# Shaping a nanobody against an extensin family protein

The target is an extensin family protein from Rhodobacterales.

Target sequence: MSAIPGKIKGCGVENPVSVTSVAGIPLSRAATMDCNTAITLHNWVEKGVKPAVGRLGGGVARIDVISGYSCRTRNNQKGKRISEHGKGKAVDISGITLANGVSISVLKGWNSKAQGKLLRAMHQSACGPFGTVLGPSANSFHRDHFHFDTAKYRSGSYCK

Starting nanobody, numbered sequentially along the chain: EVQLVESGGGVVQPGGSLRLSCAASGSISNTLLMAWYRQAPGKQRELVALIYNDGGTKSADSVKGRFTISRVNAKDTVYLQMNSLRPEDTALYYCYMMKIPRNKAVEYWGQGTLVTVSS

Structure prediction before any mutation:
């Protein structure tokens, strides 16, 4: 595989892959990430998403992805460290789409009774597999999505 | 296009053993994930066991201690050793591989091999 050289210092992915589906479930758009992050995403869909959704709406049919690789600073702020997206170690998830076409988004569903329970189960199941797991309860920047990354800043997962 | 061909299924009595094989039409040395899935009648397809490119493995709780996934890169083949088989293991077993042709992660599925566990 060809490396992705970064335009900004600290960006780039040594062994990138473009991921269009994991665990038999398509992503809403192709997302570029390192191999370990692709493997971790696959495992999260198998062990987290599929069990949380079950047979609801015919089962999960699509993972709604905002972004994988993106060469920019954290929160797009000048002078800050490059985000894990700039190292191919992060993916942002906005929701899922069920087989019957129903969309369950983080933005609209997090505080709803039934959809919120499902979204919280998906979020919690990412704790352990990913090193950092952020959602709407973490801060206002994550009101409309989950952030998962495989970076190892600490001995365990940081989940909010 | 990569093709996966499963073999080794059949009818076996409870407590018996089978070894499934999955032959790939190309090299498996650069495959990110290899796995076995199964689908019993009237049920959704479920993960049985997987093996990573570094050799680490994971199994479903229902088969831990009984099923072992392995690979032989020189033969481009993935195996599932199934021991202490139970009637609940009756299913169509599928080989799965996630490969990375040209920086793209692509999923490949076999057509399946039938395992029937009955007395």
């Amino acid at each position: 595989m060809s490396a992705i050289p970064g335009k900004i210092k600290g960006c780039g992915v040594e062994n990138p892959v473009s991921v269009t589906s994991v665990a038999g479930i398509p992503l809403s758009r192709a997302a570029t990430m390192d191999c370990n992050t692709a493997i971790t995403l696959h495992n999260w869909v198998e062990k987290g998403v599929k069990p949380a959704v079950g047979r609801l709406g015919g089962g999960v049919a699509r993972i709604d992805v905002i972004s994988g690789y993106s060469c920019r600073t954290r929160n797009n702020q000048k002078g800050k460290r490059i985000s894990e997206h700039g190292k191919g170690k992060a993916v942002d998830i906005s929701g899922i789409t069920l087989a019957n076409g129903v969309s369950i988004s983080v933005l609209k569903g997090w505080n709803s009774k039934a959809q919120g329970k499902l979204l919280r189960a998906m979020h919690q199941s990412a704790c352990g597999p990913f090193g950092t797991v952020l959602g709407p309860s973490a801060n206002s920047f994550h009101r409309d999505h989950f952030h998962f990354d495989t970076a190892k800043y600490r001995s365990g997962s940081y989940c909010k | 296009e990569v093709q996966l061909v499963e073999s080794g299924g059949g009818v076996v009595q409870p407590g018996g053993s089978l070894r499934l094989s999955c032959a790939a039409s190309g090299s498996i040395s650069n495959t990110l994930l290899m796995a076995w899935y199964r689908q019993a009648p009237g049920k959704q397809r479920e993960l049985v066991a997987l093996i990573y490119n570094d050799g680490g493995t994971k199994s479903a709780d229902s088969v831990k201690g009984r099923f072992t996934i392995s690979r032989v890169n020189a033969k481009d083949t993935v195996y599932l050793q199934m021991n202490s088989l139970r009637p609940e293991d009756t299913a169509l077993y599928y080989c799965y591989m996630m490969k990375i042709p040209r920086n793209k992660a692509v999923e490949y599925w076999g057509q399946g091999t039938l395992v029937t566990v009955s007395s």

All structures and binding effects described here come from computation, and none has been measured.

## Around the target's helical face

The first step makes three substitutions in the nanobody: L to F at position 32, Y to T at 96 and A to T at 105. L32 rests against target C35 and I39, Y96 against target H42, and A105 touches target V19 while making a backbone hydrogen bond to target S18. The variant scores below the starting design, which remains the current lead. It cannot be placed reliably on the target, and no single substitution can be blamed.

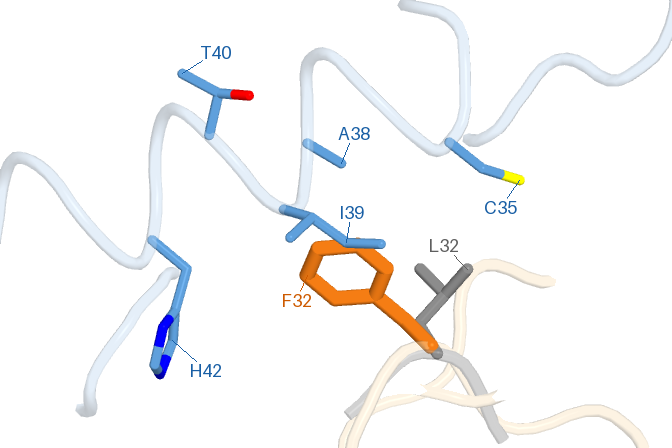
L to F at position 32, overlaid on the earlier pose near target C35 and I39, with the old side chain gray, the new one orange and target residues blue. In every panel, a dashed line is a polar contact in that particular model; a bond that most other predictions lack is treated as absent in the text.

Next comes Y to N at position 96 alone, replacing the ring that lies against target H42. This also scores below the current lead, and its binding mode is uncertain. A small amide probably cannot replace the broad surface that tyrosine offers a histidine.

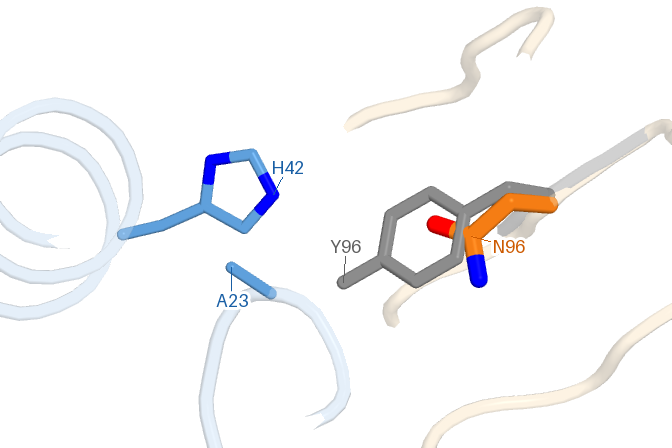
Y to N at position 96, overlaid on the earlier pose beside target A23 and H42.

## Loop positions outside the contact surface

In CDR3, P to V at position 101 changes a residue with no persistent target contact. The result scores above the current lead and takes its place, so V101 is carried forward. Valine makes no lasting contact either, so contacts do not explain the gain. Removing proline may let the loop settle more comfortably.

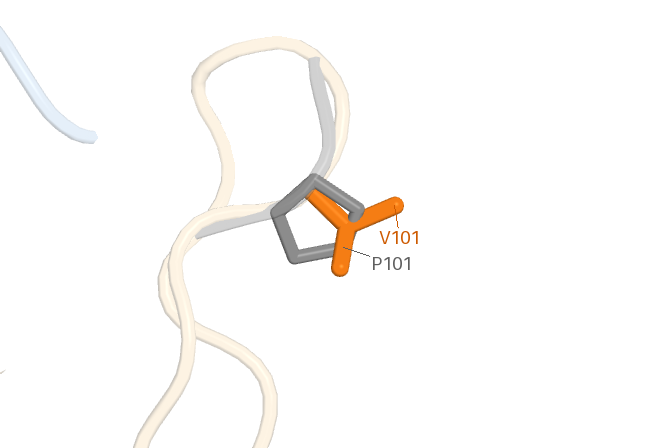
P to V at position 101, with no target residue near enough to show.

I to T at position 28, in CDR1, likewise alters a residue without a regular partner on the target. It scores below the current lead, with no dependable pose. Contacts offer no explanation, though isoleucine may help support its own loop.

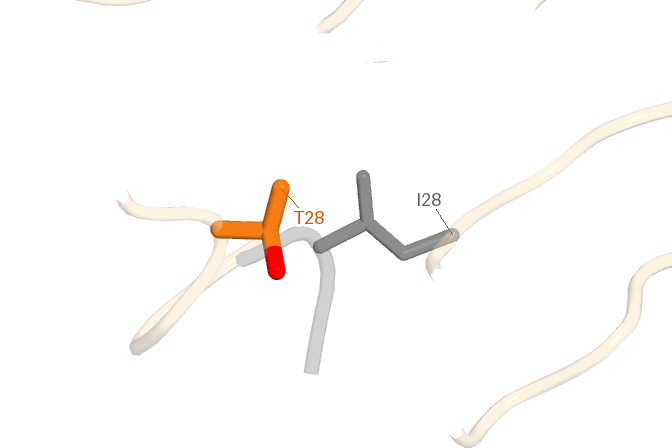
I to T at position 28, with no target residue within drawing range.

## The target strand and the neighboring helix

The next step is A to L at position 105, where the alanine's backbone hydrogen-bonds to that of target S18. The variant scores below the current lead. Leucine keeps that bond and reaches target V19, but the binder's M98 loses its contact with target V22. In this setting, the added bulk may disturb nearby packing.

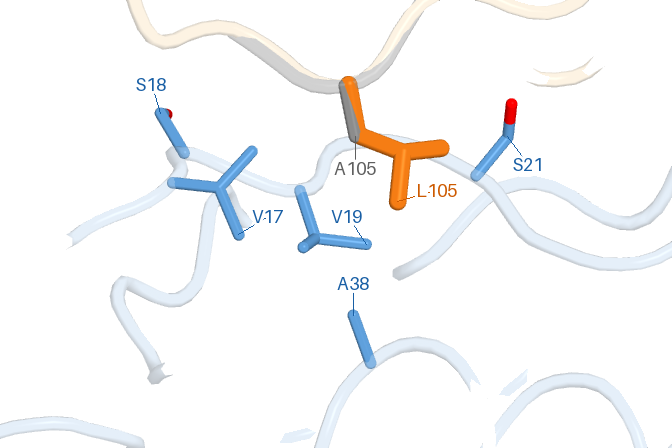
A to L at position 105, beside target V17, S18 and V19.

I to S at position 100 removes a branched hydrophobic group from its seat against target V17. The design scores about level with the current lead, which is retained. Serine only grazes target M1 and V17. Binder M98 trades target V22 for I39, binder A105 picks up target V17, and binder Q44 loses a hydrogen bond to the backbone of target G54. These gains and losses may roughly cancel.

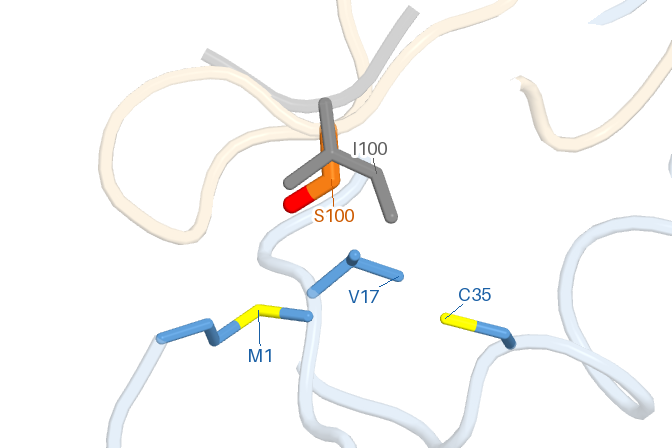
I to S at position 100, near target M1, V17 and C35.

Over the helix, L to E at position 33 replaces a leucine lying against target I39 and H42. This scores far below the current lead, and no convincing pose emerges. The likely cost is pressing a carboxylate, which prefers water, against a largely nonpolar patch.

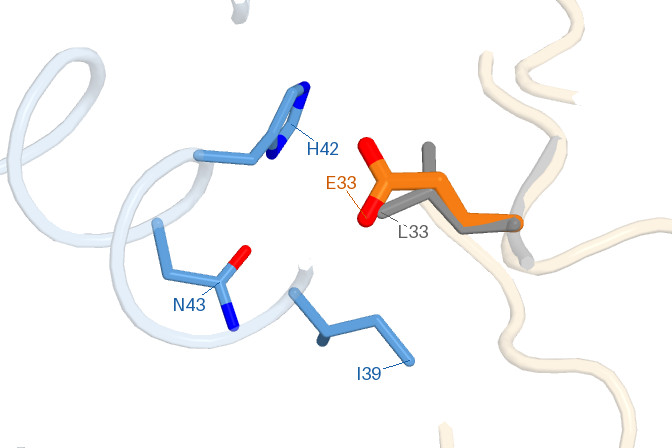
L to E at position 33, overlaid on the earlier pose by target I39, H42 and N43.

Back at the strand, I to M at position 100 exchanges the isoleucine touching target V17 for a longer, unbranched chain. The variant scores far below the current lead and has no well-defined placement. Since serine is tolerated here, lost hydrophobic contact is an unlikely explanation, and the cause remains unclear.

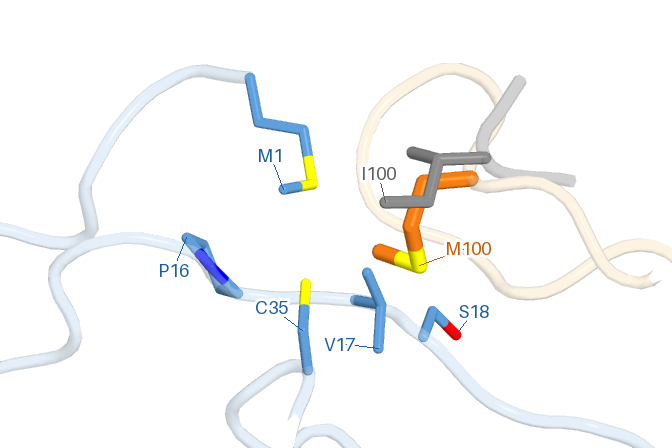
I to M at position 100, overlaid on the earlier pose near target P16, V17 and C35.

Three neighbors then change together: N to Q at position 103, K to V at 104 and A to F at 105. N103 and A105 both pair through their backbones with target S18, which K104 only brushes. Together they score far below the current lead, leaving the pose unresolved. The bulky phenylalanine might upset the backbone pairing, but its effect is not isolated.

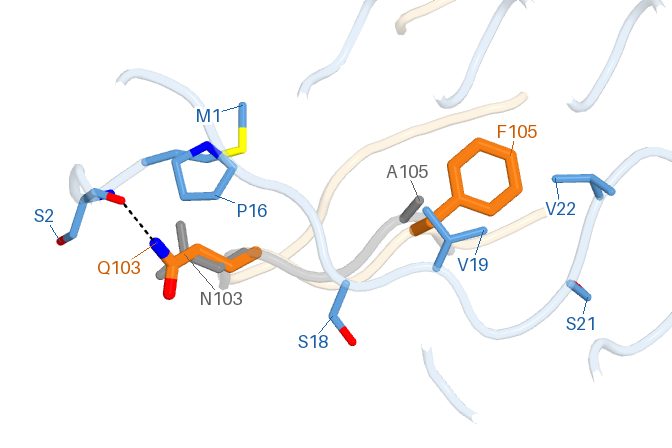
N to Q at position 103 and A to F at 105, near target P16, S18 and V19.

## The tyrosines against the helix

Y to L at position 96 puts an aliphatic side chain where the ring meets target H42. It scores below the current lead. Leucine makes only glancing contact with that histidine, and binder L33 loses target I39, although binder A105 and W109 gain contacts with target V17 and G24, respectively. With both asparagine and leucine falling short, this position seems to need tyrosine's reach or flat face.

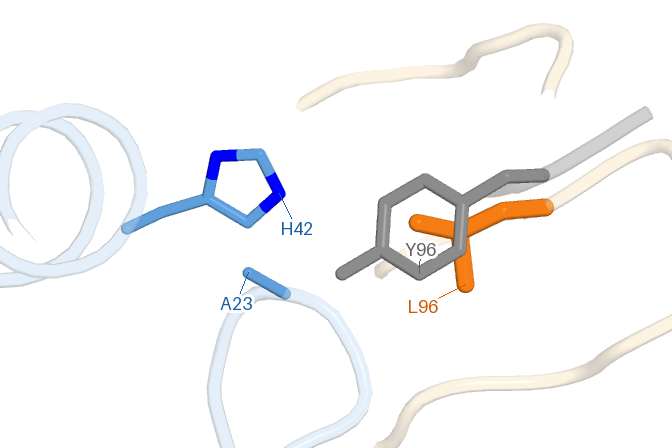
Y to L at position 96, beside target A23 and H42.

In CDR2, Y to W at position 52 replaces a tyrosine that leans on target I39 and hydrogen-bonds to target N43. This one scores far below the current lead, and its docking is uncertain. The larger indole lacks the hydroxyl and may fit poorly against the helix.

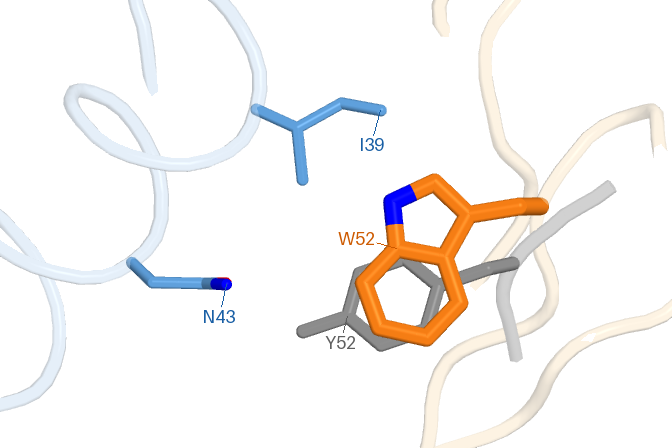
Y to W at position 52, next to target I39 and N43.

## CDR3 along the strand, and the CDR2 edge

The following step is I to K at position 100, again changing the isoleucine that contacts target V17. Lysine scores above the current lead and is carried forward with V101. It preserves the contact with target V17 and adds a hydrogen bond to the backbone of target P16. Binder A105 also gains target V17, while binder M98 loses target V22. Lysine probably suits this site because its carbon chain can pack while its tip donates a hydrogen bond, a combination that isoleucine, methionine and the short serine cannot offer.

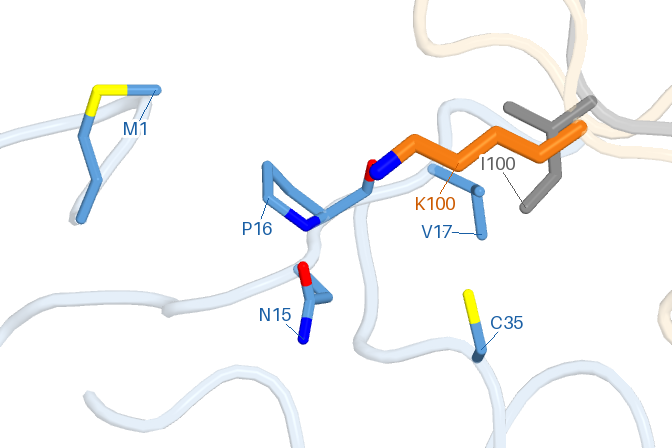
I to K at position 100, near target N15, P16, V17 and C35.

K to S at position 58, N to M at 103 and A to L at 105 come next. K58 has no stable target contact, N103 and A105 pair with the backbone of target S18, and A105 also touches target V17. The combination scores far above the current lead, and all three substitutions are kept.

S58 now hydrogen-bonds to target K47, M103 lies against target I4 and P16, and L105 covers target V17 and V19, with both backbone bonds intact. There are losses too: binder L33 leaves target I39, binder Y52 loses its bond to target N43, and binder E107 no longer packs against target S21. Plausibly, the larger hydrophobic groups shelter the paired backbones while serine removes a positive charge near a target lysine. The credit cannot be divided, and since L105 alone scores below an earlier lead, any benefit from it appears to depend on context.

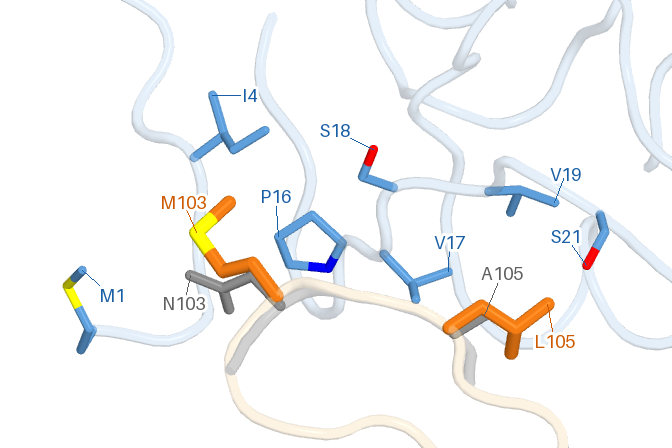
N to M at position 103 and A to L at 105, by target I4, P16, V17, S18 and V19.

## Across the helix and strand contacts

Another step combines L to T at position 33, Y to H at 96 and L to M at 105. L33 and Y96 both contact target H42, while L105 sits on target V17 and V19 and bonds to target S18. The variant scores far below the current lead. T33 touches target I39 instead, and H96 scarcely reaches target H42. M105 keeps the backbone bond but shifts to target V19 and V22, and binder Y52 regains its bond to target N43. Thinner packing around the target histidine is a plausible cause, though not an isolated one.

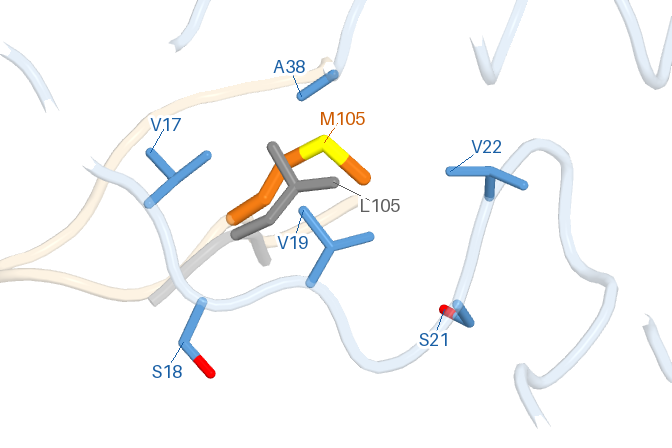
L to M at position 105, among target V17, S18, V19 and V22.

Then come L to V at position 32, Y to V at 96 and K to G at 100. L32 contacts target C35 and I39, and Y96 meets target H42. In the current lead, K100 hydrogen-bonds to target N15 and P16 and lies along target V17 and C35. This set scores far below that lead, without a trustworthy pose. All three side chains shrink, probably stripping contact from helix and strand at once.

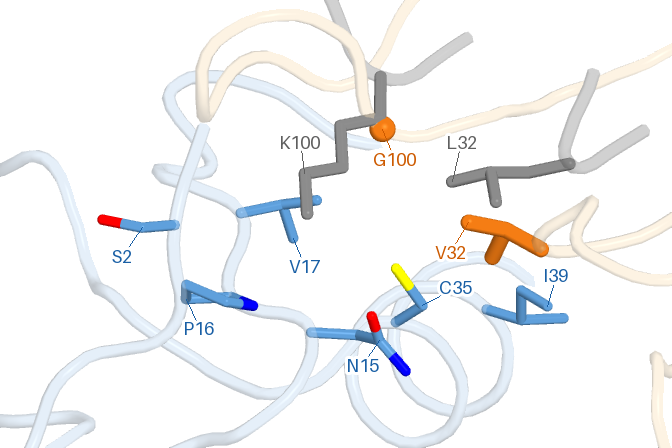
K to G at position 100 and L to V at 32, near target N15, V17, C35 and I39.

The next combination is L to Y at position 50, K to Y at 104 and L to I at 105. L50 just skims target H42, K104 lightly touches target V17 and S18, and L105 bonds to target S18 between V17 and V19. It scores far below the current lead, and the placement is ambiguous. The new rings may crowd the interface, or isoleucine's branch near the backbone may fit the strand poorly.

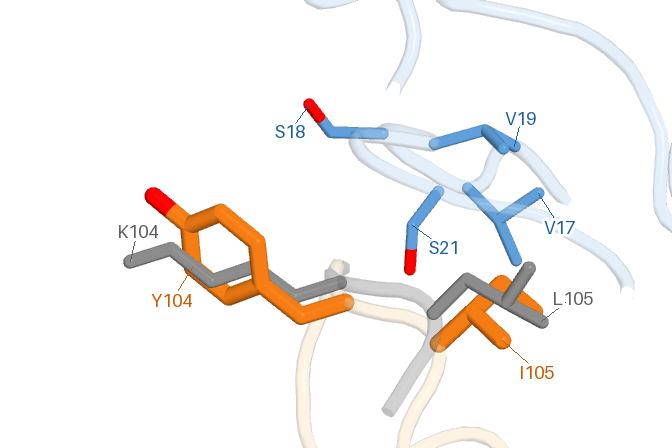
L to I at position 105 and K to Y at 104, beside target V17, S18 and V19.

L to W at position 32 is then combined with M to I at 103 and E to H at 107. L32 sits on target C35 and I39, and M103 covers target I4 and P16 while pairing with target S18. E107 touches target V22 and hydrogen-bonds to target S21 and the backbone of target A23 and G24. The design scores far below the current lead, with no clear binding mode. Histidine is unlikely to reproduce the carboxylate's network, although either of the other substitutions could contribute.

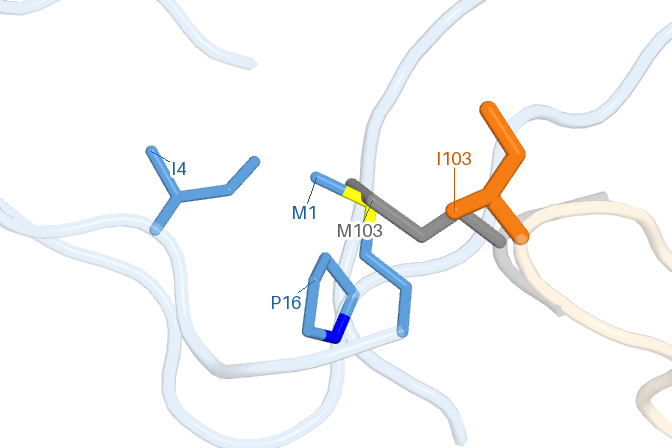
M to I at position 103, near target M1, I4 and P16.

A further step brings D to S at position 54, K to I at 100 and M to G at 103. D54 has no consistent target partner, K100 engages target N15, P16, V17 and C35, and M103 engages target I4, P16 and S18. The result scores far below the current lead. S54 still lacks a partner, I100 keeps only target V17, and G103 keeps only the backbone bond. Binder M98 loses target I39, while binder Y52 recovers its bond to target N43. This suggests that backbone pairing needs support from the side chains around it.

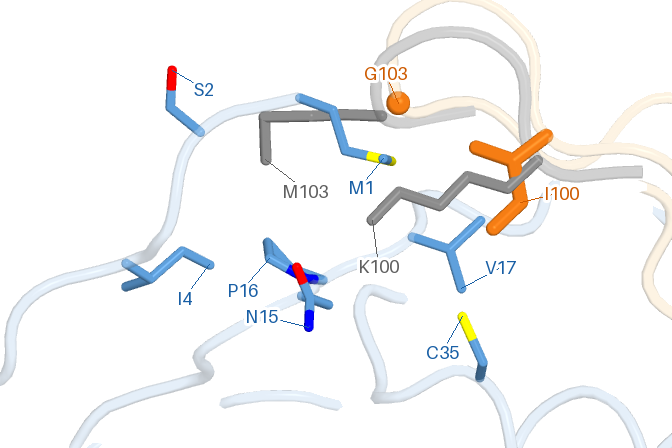
M to G at position 103 and K to I at 100, by target I4, N15, P16 and V17.

## The whole interface

The best design carries K to S at position 58, I to K at 100, P to V at 101, N to M at 103 and A to L at 105. It scores far above the starting nanobody, and its interface is predicted with confidence.

Final sequence: EVQLVESGGGVVQPGGSLRLSCAASGSISNTLLMAWYRQAPGKQRELVALIYNDGGTSSADSVKGRFTISRVNAKDTVYLQMNSLRPEDTALYYCYMMKKVRMKLVEYWGQGTLVTVSS

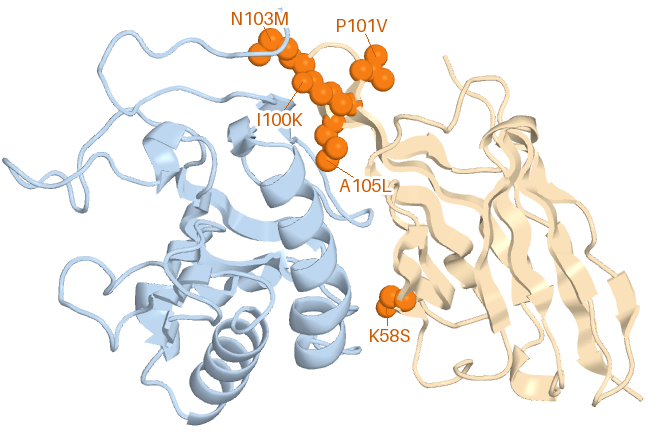
The final complex, with the target pale blue, the binder pale orange and the side chains that differ from the start as orange spheres.

Along the target's strand, the predictions favor a CDR3 that pairs its backbone with target S18 through positions 103 and 105. They favor methionine at 103 over target I4 and P16, leucine at 105 over target V17 and V19, and, at the helix, serine at 58 facing target K47, with these three supported only as a set. Position 100 does best with lysine, which both packs and hydrogen-bonds, and valine is preferred to proline at 101.

Against the helix, the favored binder keeps hydrophobic L32, L33 and M98 and aromatic Y52 and Y96 around target C35, I39 and H42. Its framework Y37 bonds to target H42 and E46, and its L47 rests on target E46, though neither position is varied here. Its E107 supplies hydrogen-bond acceptors to the target loop from S21 to G24.

The predictions disfavor an acidic group at binder position 33, smaller replacements for the tyrosine at 96, tryptophan at 52, methionine at 100 and threonine at 28. Added bulk at 105 is best judged together with its neighbors, because a new contact there can come at the expense of another.